User: The target is a TfoX/Sxy family protein from Algiphilus sp., with this sequence: MNADLQFAQLVADQLSEWAPIRPRRMFGGVGLFREGRMFALVYDGALYFKCNAQNAAAFDAVQAPAFCYHRQGRTIALSYRQAPEAAIDDADDLRGWADHAWRAALSKSHDTN

The starting binder is an antibody Fv: VH: QVQLVQSGAEVKKPGASVKVSCKASGYTFTLHAINWVRQATGQGLEWMGGMLPVFDKTGYAQKFQGRVTMTTNTAISTAYMELSSLRSEDTAVYYCVRGGSFLTDSEGPFALDPWGQGTLVTVSS VL: QSVLTQPPSASGTPGQRVTISCSGSSSNIGYYYVSWYQQLPGTAPKLLIYSNNKRASGVPDRFSGSKSGTSASLAIGGLQSEDEADYYCAAADYTFDSEWVFGGGTRLTVL

Computed backbone of the complex, before any changes:
């Protein structure tokens, strides 16, 4: 059993009262989908949530690393930030982070007033 | 303009190995999975394995575990599939095909598109 | 022996509507998205339908897909002679090491 898939299933179970979440294996990682949209991923034992301008400050406040990869000698950050470790153990906290990620994943998210 | 171009047909003897190449263009090579699918004459499609180059991570179908190696050279956007210990039943057309990527896909469609043109590998004594 | 089950053949006359079934299980079609591929003789497969029911770019709207439970269906309305091809369904499956499982293919003949 893939350890990241097991972790992703744990996260999906913790979020079950928020929404039905479907993990999917994707070579080296696991995407987490709600209503057919990916809002989070698990890679190398870490959970990452999709971010946008709306939720970036919350991740900055806890110095959450961005998910990065290397291309042609450069480090490129994707729009996913690591979830705070404490959030994984608290279903209510995790649901709050997931909801912010979901709003970011709704493509062309509109800023609130 | 997304395109996968494969190396040419090969004729091999039983017990040999074959290495098929697949050059990608028109997209960010490292962010999409590359899959290998084969099709014996008159038969269906069989997934052999794949990899996502950004993670340098492979997954092989159990049937081919131990005989197949999939690699990339990201500097030239090229994927390779090597199949060893060839048998006559390995005679097939081998396709490379781009898979979905979770890094760039906010709506989550995972499909196989585009396909390379195919490489016929004939194994005969 | 394919993980997903399709009828080996189907036929229709020009103008008719034809459906091609794809039967799976809770670990594949029941859990993941379905895609469909058209393979004309002597050519590579081509993506036709993804995400259960979305048409790939350039695919006519007479092609449609659907999914119910552990089964999927491809429908071709207004059948034309150029639709004569092999059709494959595919999905992920969380119980196998393979990321992709295919149907056995359906050969569609246009009479």
């Amino acid at each position: 059993m893939n350890a990241d898939l097991q972790f992703a299933q744990l996260v999906a179970d913790q979020l079950s009262e928020w929404a039905p979440i479907r993990p999917r294996r994707m070579f080296g990682g696991v995407g987490l989908f709600r209503e057919g949209r990916m809002f989070a991923l698990v890679y190398d034992g870490a959970l990452y949530f999709k971010c946008n301008a709306q939720n970036a400050a919350a991740f900055d406040a806890v110095q959450a690393p961005a998910f990065c990869y290397h291309r042609q000698g450069r480090t490129i950050a994707l729009s996913y930030r690591q979830a705070p470790e404490a959030a994984i153990d608290d279903a209510d906290d995790l649901r709050g982070w997931a909801d912010h990620a979901w709003r970011a994943a709704l493509s062309k998210s509109h800023d609130t007033n | 303009q997304v395109q996968l171009v494969q190396s040419g047909a090969e004729v091999k003897k039983p017990g040999a190995s074959v290495k098929v190449s697949c050059k990608a263009s028109g997209y960010t090579f490292t962010l999409h999975a590359i899959n290998w699918v084969r099709q014996a004459t008159g038969q269906g499609l069989e997934w052999m394995g794949g990899m996502l180059p950004v993670f340098d991570k492979t997954g092989y179908a159990q049937k081919f575990q131990g005989r197949v190696t999939m690699t990339t050279n990201t500097a030239i956007s090229t994927a390779y599939m090597e199949l060893s210990s060839l048998r006559s039943e390995d005679t097939a057309v081998y396709y490379c095909v781009r898979g979905g990527s979770f890094l760039t896909d906010s709506e989550g469609p995972f499909a196989l598109d585009p396909w390379g043109q195919g490489t016929l590998v004939t194994v005969s004594s | 022996q394919s993980v997903l089950t399709q009828p080996p053949s189907a036929s229709g006359t020009p103008g008719q509507r034809v459906t091609i079934s794809c039967s799976g299980s809770s670990s594949n079609i029941g859990y993941y998205y379905v895609s469909w591929y058209q393979q004309l003789p002597g050519t590579a497969p081509k993506l036709l339908i993804y995400s259960n029911n979305k048409r790939a770019s350039g695919v006519p709207d007479r092609f449609s897909g659907s999914k119910s439970g552990t089964s999927a269906s491809l429908a071709i309305g207004g059948l034309q002679s150029e639709d004569e091809a092999d059709y494959y369904c595919a999905a992920a499956d969380y119980t196998f090491d393979s990321e992709w499982v295919f149907g056995g293919g359906t050969r569609l003949t246009v009479l």

Where is the site?

Reply: It lies mostly on strands and loops, spanning target R22 to G29, F33 to Y43, and a patch around F67, Y69 and L78. Numbering is sequential along each chain, with no antibody scheme. All structures and outcomes here come from computation, not experiment.

User: Heavy-chain K57 rests against target G28. Is K57Y predicted to impair binding?

Reply: Yes, predicted binding is impaired. The mutant has no reliable pose, so contacts cannot explain why. The starting design remains the incumbent, the best so far, on which each mutant is built.

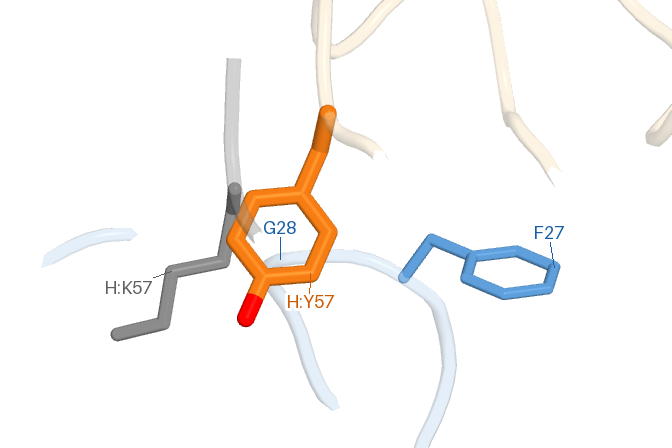
Heavy-chain K57Y near target F27 and G28, with the old side chain gray, the new one orange and target residues blue. Here and below, any dashes link polar atoms that lie close in one sampled model; the text follows the consensus of the predictions, so the two can differ.

User: Heavy-chain N35 grazes target F27. Does N35P improve modelled binding?

Reply: No, it stays about the same in the model, and the incumbent stands. Proline makes no lasting target contact, but there is probably little to lose.

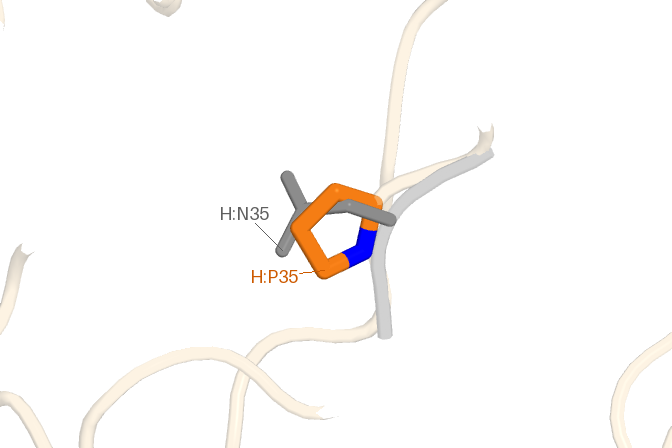
Heavy-chain N35P, with the old binder overlaid on the new pose and no target residue near enough to draw.

User: Heavy-chain A33 sits against target F27, and heavy-chain E107 forms a salt bridge with target R37. Is A33W+E107H expected to stick better?

Reply: No, it makes predicted binding worse, and no dependable pose emerges. Tryptophan may crowd target F27, or losing the negative charge may cost the salt bridge.

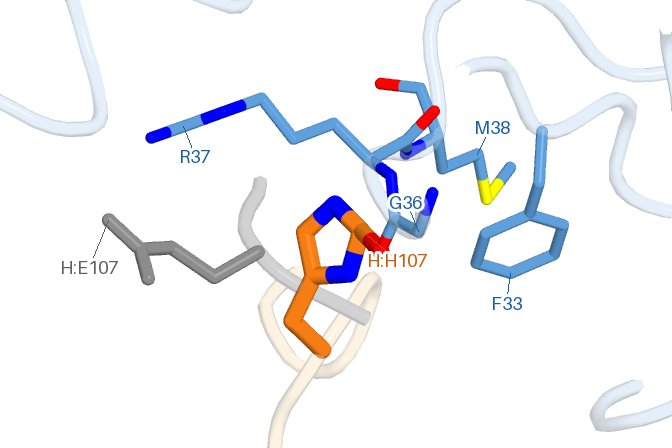
Heavy-chain E107H with target F33, G36, R37 and M38.

User: Heavy-chain G50 brushes target F27, while heavy-chain K57 meets target G28. Which way does predicted affinity move with G50F+K57Y?

Reply: Downward, in the prediction, with the pose uncertain. K57Y already loses alone, so this says little about G50F.

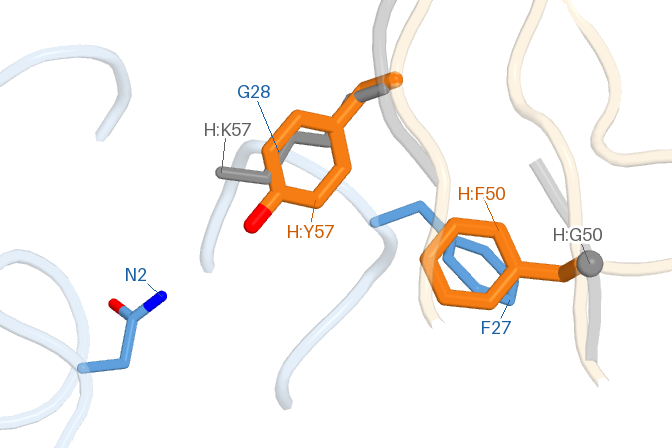
Heavy-chain G50F+K57Y overlaid on the earlier pose, with target N2, F27 and G28.

User: Heavy-chain L103 contacts target F67 and L78, and light-chain E99 contacts target F27. Does L103W+E99V impair computed binding?

Reply: Yes, computed binding weakens. The mutant cannot be placed reliably. Tryptophan might be too large for that hydrophobic patch, but either substitution could be responsible.

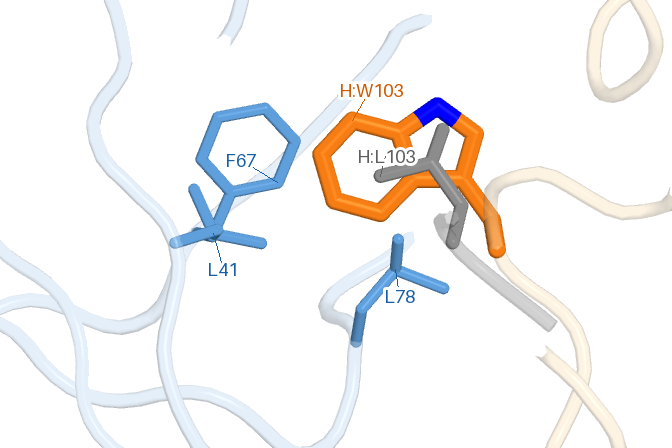
Heavy-chain L103W overlaid on the earlier pose, with target L41, F67 and L78.

User: Heavy-chain T28 skims target R71. Light-chain Y33 lies against target G36 and hydrogen-bonds to its backbone. Is T28H+Y33V predicted to bind better?

Reply: Yes, predicted binding goes up, and this mutant becomes the incumbent. Valine still meets target G36 without the hydrogen bond, histidine has no steady partner, and heavy-chain W47 loses contact with target F27. These contacts do not explain the gain, and neither substitution can take sole credit.

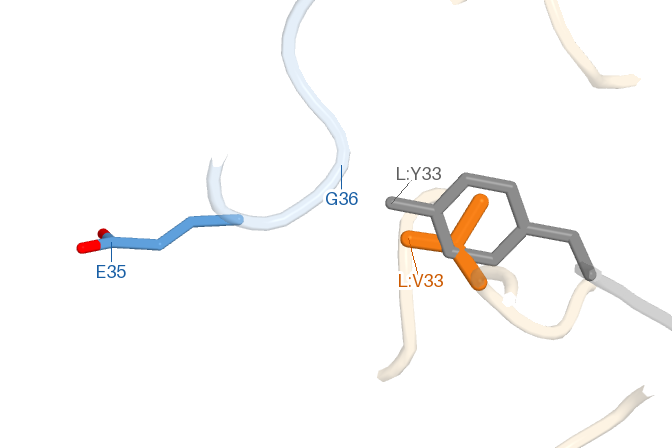
Light-chain Y33V with target E35 and G36.

User: Heavy-chain F110 now leans on target M26 and F33. Would you expect F110L to make the binder stick better?

Reply: Yes, it improves modelled binding and is carried forward. Leucine fits against target R24 and F33. The heavy-chain T104 backbone gains a hydrogen bond to target K50, heavy-chain F55 trades target Y69 for G28, and heavy-chain F102 leaves target G29. A smaller hydrophobic side chain may let CDR-H3 settle better.

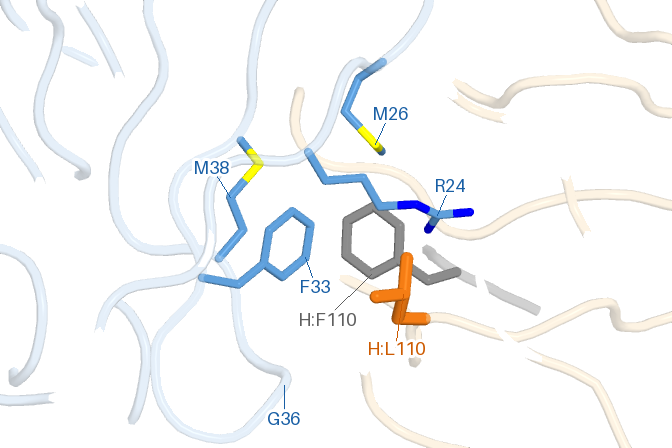
Heavy-chain F110L with target R24, M26, F33, G36 and M38.

User: Light-chain E99 now only just reaches target R24. Which direction does computed affinity take with E99W?

Reply: Steeply downward, by the computation, with no trustworthy pose. Both mutants that make this glutamate hydrophobic lose, so its charge may suit the nearby target arginine, although E99V comes paired with another substitution.

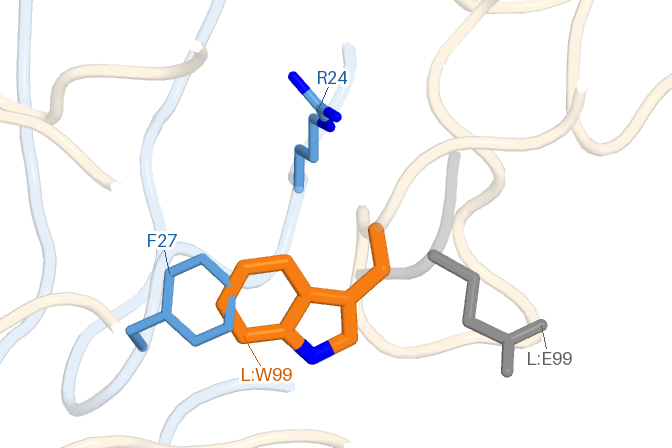
Light-chain E99W overlaid on the earlier pose, with target R24 and F27.

User: The backbone of heavy-chain T104 hydrogen-bonds to target K50. Is T104I expected to impair binding?

Reply: No; predicted binding is left about intact, and the incumbent stays. Isoleucine only brushes target K50, S79 and Y80. New hydrogen bonds from the binder backbone to target R24, R25 and G36 may offset losses, including the salt bridge between light-chain D97 and target R25.

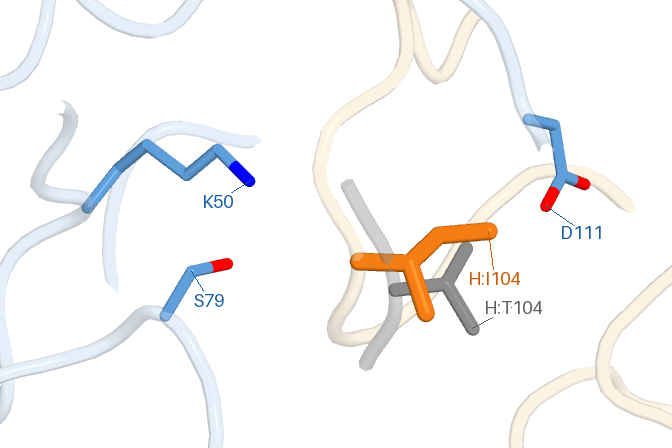
Heavy-chain T104I with target K50, S79 and D111.

User: Heavy-chain G59 lightly touches target F27. Does G59Y bind better in the model?

Reply: No, it is predicted to bind worse. Tyrosine does press against target F27, but the pose shifts and heavy-chain F55 loses target G28. The added ring probably displaces the binder.

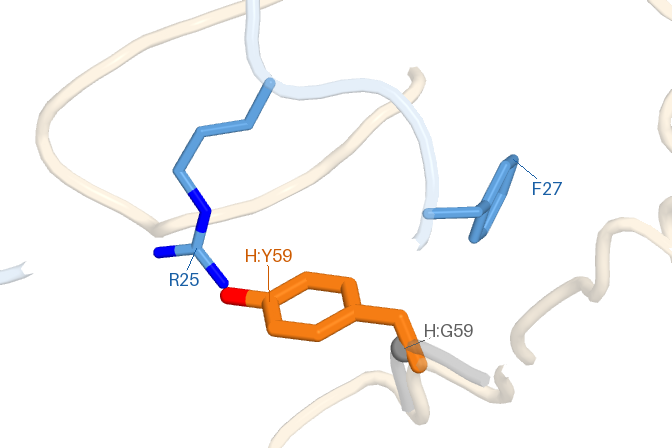
Heavy-chain G59Y with target R25 and F27.

User: Heavy-chain G50 grazes target F27, and heavy-chain L52 rests on it. In your view, does G50D+L52V improve predicted binding?

Reply: No, predicted binding gets worse. Aspartate forms a salt bridge with target R25, valine keeps target F27, and heavy-chain K57 swaps target F27 for Y43 and a salt bridge with D44. However, the binder moves and loses the hydrogen bond from heavy-chain T104 to target K50. The rearrangement seems to cost more than the charge pairs return.

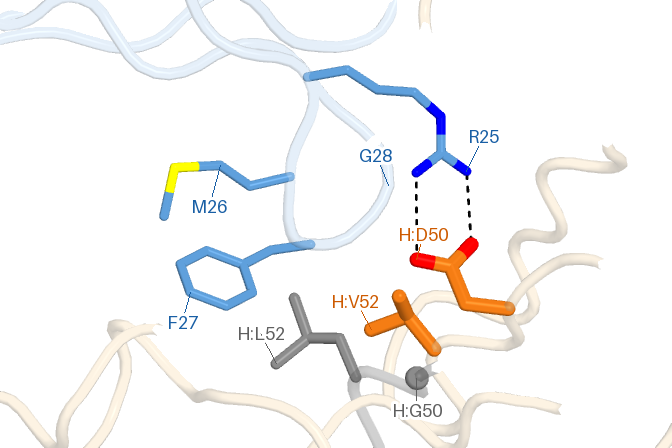
Heavy-chain G50D+L52V with target R25, M26, F27 and G28.

User: Heavy-chain P109 has no stable target contact, while light-chain A92 sits against target R24. Where does modelled affinity go with P109E+A92P?

Reply: Downward, in the model. Neither new residue holds a target contact, and the pose changes. Removing one proline and adding another may reshape CDR-H3 and CDR-L3.

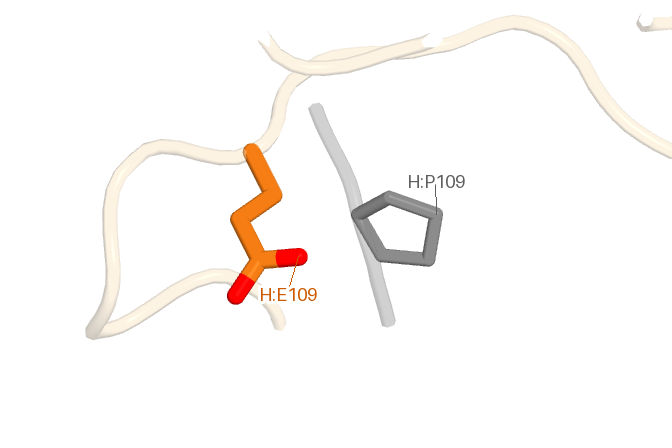
Heavy-chain P109E, with the old binder overlaid on the new pose and no target residue within drawing range.

User: Heavy-chain L52 contacts target F27, and light-chain S98 skims target R25. Does L52I+S98D impair predicted binding?

Reply: Yes, predicted binding suffers. Isoleucine keeps target F27, while aspartate meets target R25 and F27 and hydrogen-bonds to the latter's backbone. The pose shifts too, which may outweigh these additions; the local contacts alone do not explain the loss.

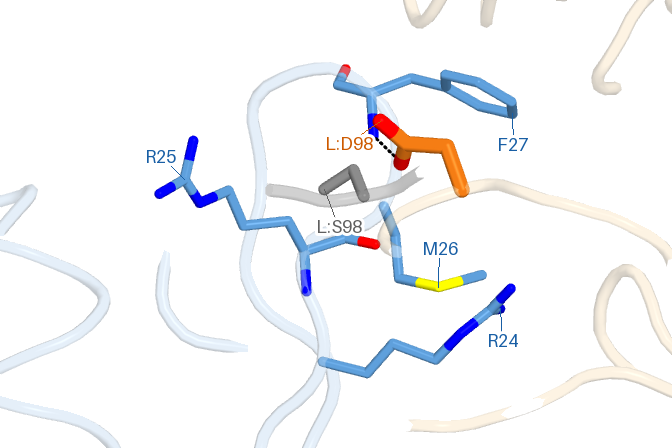
Light-chain S98D with target R24, R25, M26 and F27.

User: Heavy-chain G99 has no consistent contact with the target. Is G99D computed to bind better?

Reply: Yes, computed binding rises sharply, making this the incumbent. Aspartate forms a salt bridge with target R24. Heavy-chain S101 gains target F33, and heavy-chain L110 meets target G36, with a hydrogen bond between their backbones. Light-chain K54 also escapes the like charge of target R37. The new charge pair plausibly anchors CDR-H3, outweighing the lost links from heavy-chain F102 to target M38 and from light-chain D97 to target R25.

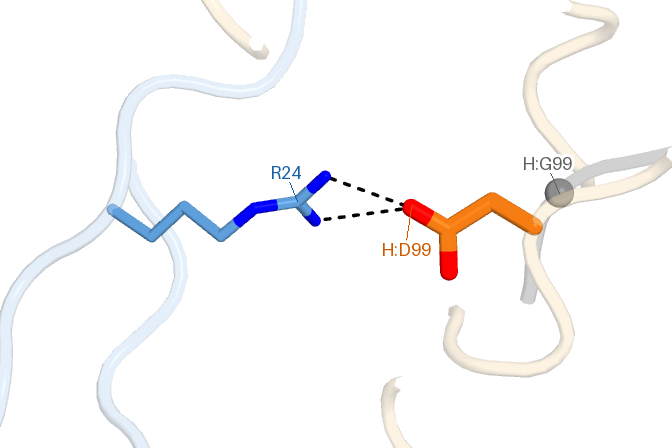
Heavy-chain G99D with target R24.

User: Heavy-chain N35 now lacks a steady partner, and heavy-chain E107 merely brushes target R37, M38, K50 and Y80. Would you expect N35F+E107S to stick better?

Reply: Yes, it improves predicted binding, and both substitutions are kept. Phenylalanine reaches target F27. Serine nestles against target M38 and A105 and hydrogen-bonds to the M38 backbone, while its own backbone bonds to target R37. Light-chain S98 also gains a backbone-to-backbone hydrogen bond with target R25. Aromatic packing and a snug polar fit may both help, but their shares are unknown.

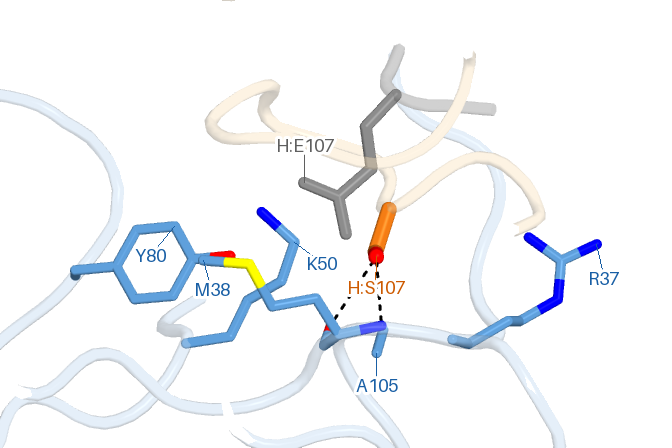
Heavy-chain E107S with target R37, M38, K50, Y80 and A105.

User: Light-chain F96 makes glancing contact with target R25. Which way does predicted affinity move with F96W?

Reply: Nowhere much; predicted affinity stays put, and so does the incumbent. Tryptophan also just grazes target R25, so the larger ring apparently finds nothing more to grip.

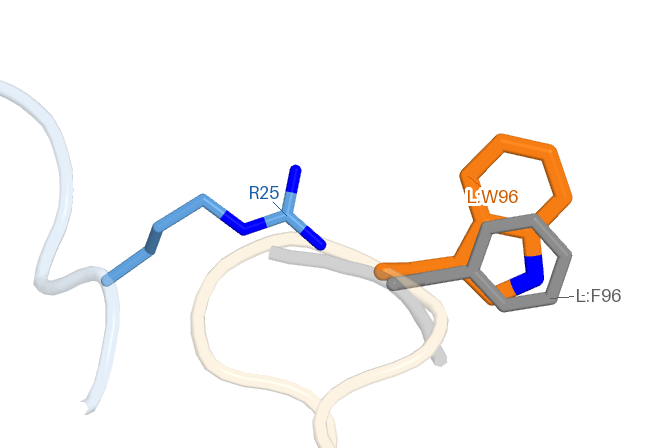
Light-chain F96W with target R25.

User: Which design is best overall?

Reply: The incumbent carrying heavy-chain T28H+N35F+G99D+E107S+F110L and light-chain Y33V. It has a confidently modelled interface and is predicted to bind far better than the start.

Its sequence is: VH: QVQLVQSGAEVKKPGASVKVSCKASGYHFTLHAIFWVRQATGQGLEWMGGMLPVFDKTGYAQKFQGRVTMTTNTAISTAYMELSSLRSEDTAVYYCVRDGSFLTDSSGPLALDPWGQGTLVTVSS VL: QSVLTQPPSASGTPGQRVTISCSGSSSNIGYYVVSWYQQLPGTAPKLLIYSNNKRASGVPDRFSGSKSGTSASLAIGGLQSEDEADYYCAAADYTFDSEWVFGGGTRLTVL

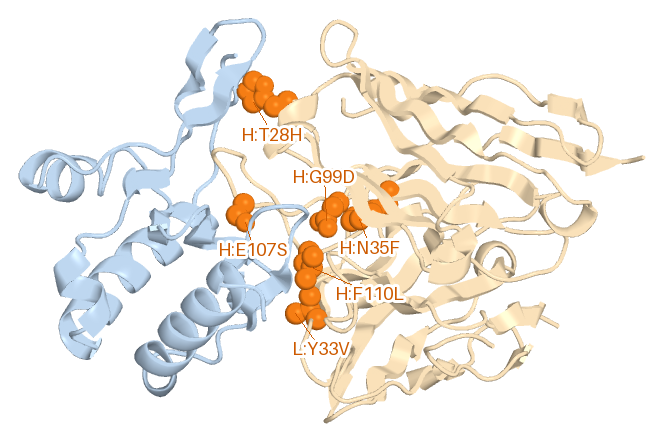
The whole final complex, with the target pale blue, the binder pale orange and side chains that differ from the start as orange spheres.

User: What does this target want from a binder?

Reply: The predictions most clearly favor an acidic partner for target R24, supplied by heavy-chain D99, along with leucine over phenylalanine at heavy-chain 110. They also favor small residues at heavy-chain 107 and light-chain 33 and an aromatic at heavy-chain 35, though that evidence comes from paired substitutions.

In the favored interface, heavy-chain A33, F35, L52 and K57 surround target F27, while hydrophobic heavy-chain L31, V54, F55 and L103 cover the patch around target F67, Y69 and L78. Light-chain loops hydrogen-bond along target R22 to R25, largely through backbone atoms.

The predictions disfavor tyrosine at heavy-chain 57 or 59 and, especially, tryptophan in place of light-chain E99. More tentatively, they favor leaving heavy-chain G50 and L52 alone. New contacts that come with a shifted pose fare worse here, so the predictions favor side chains that reach the target from where the binder already sits.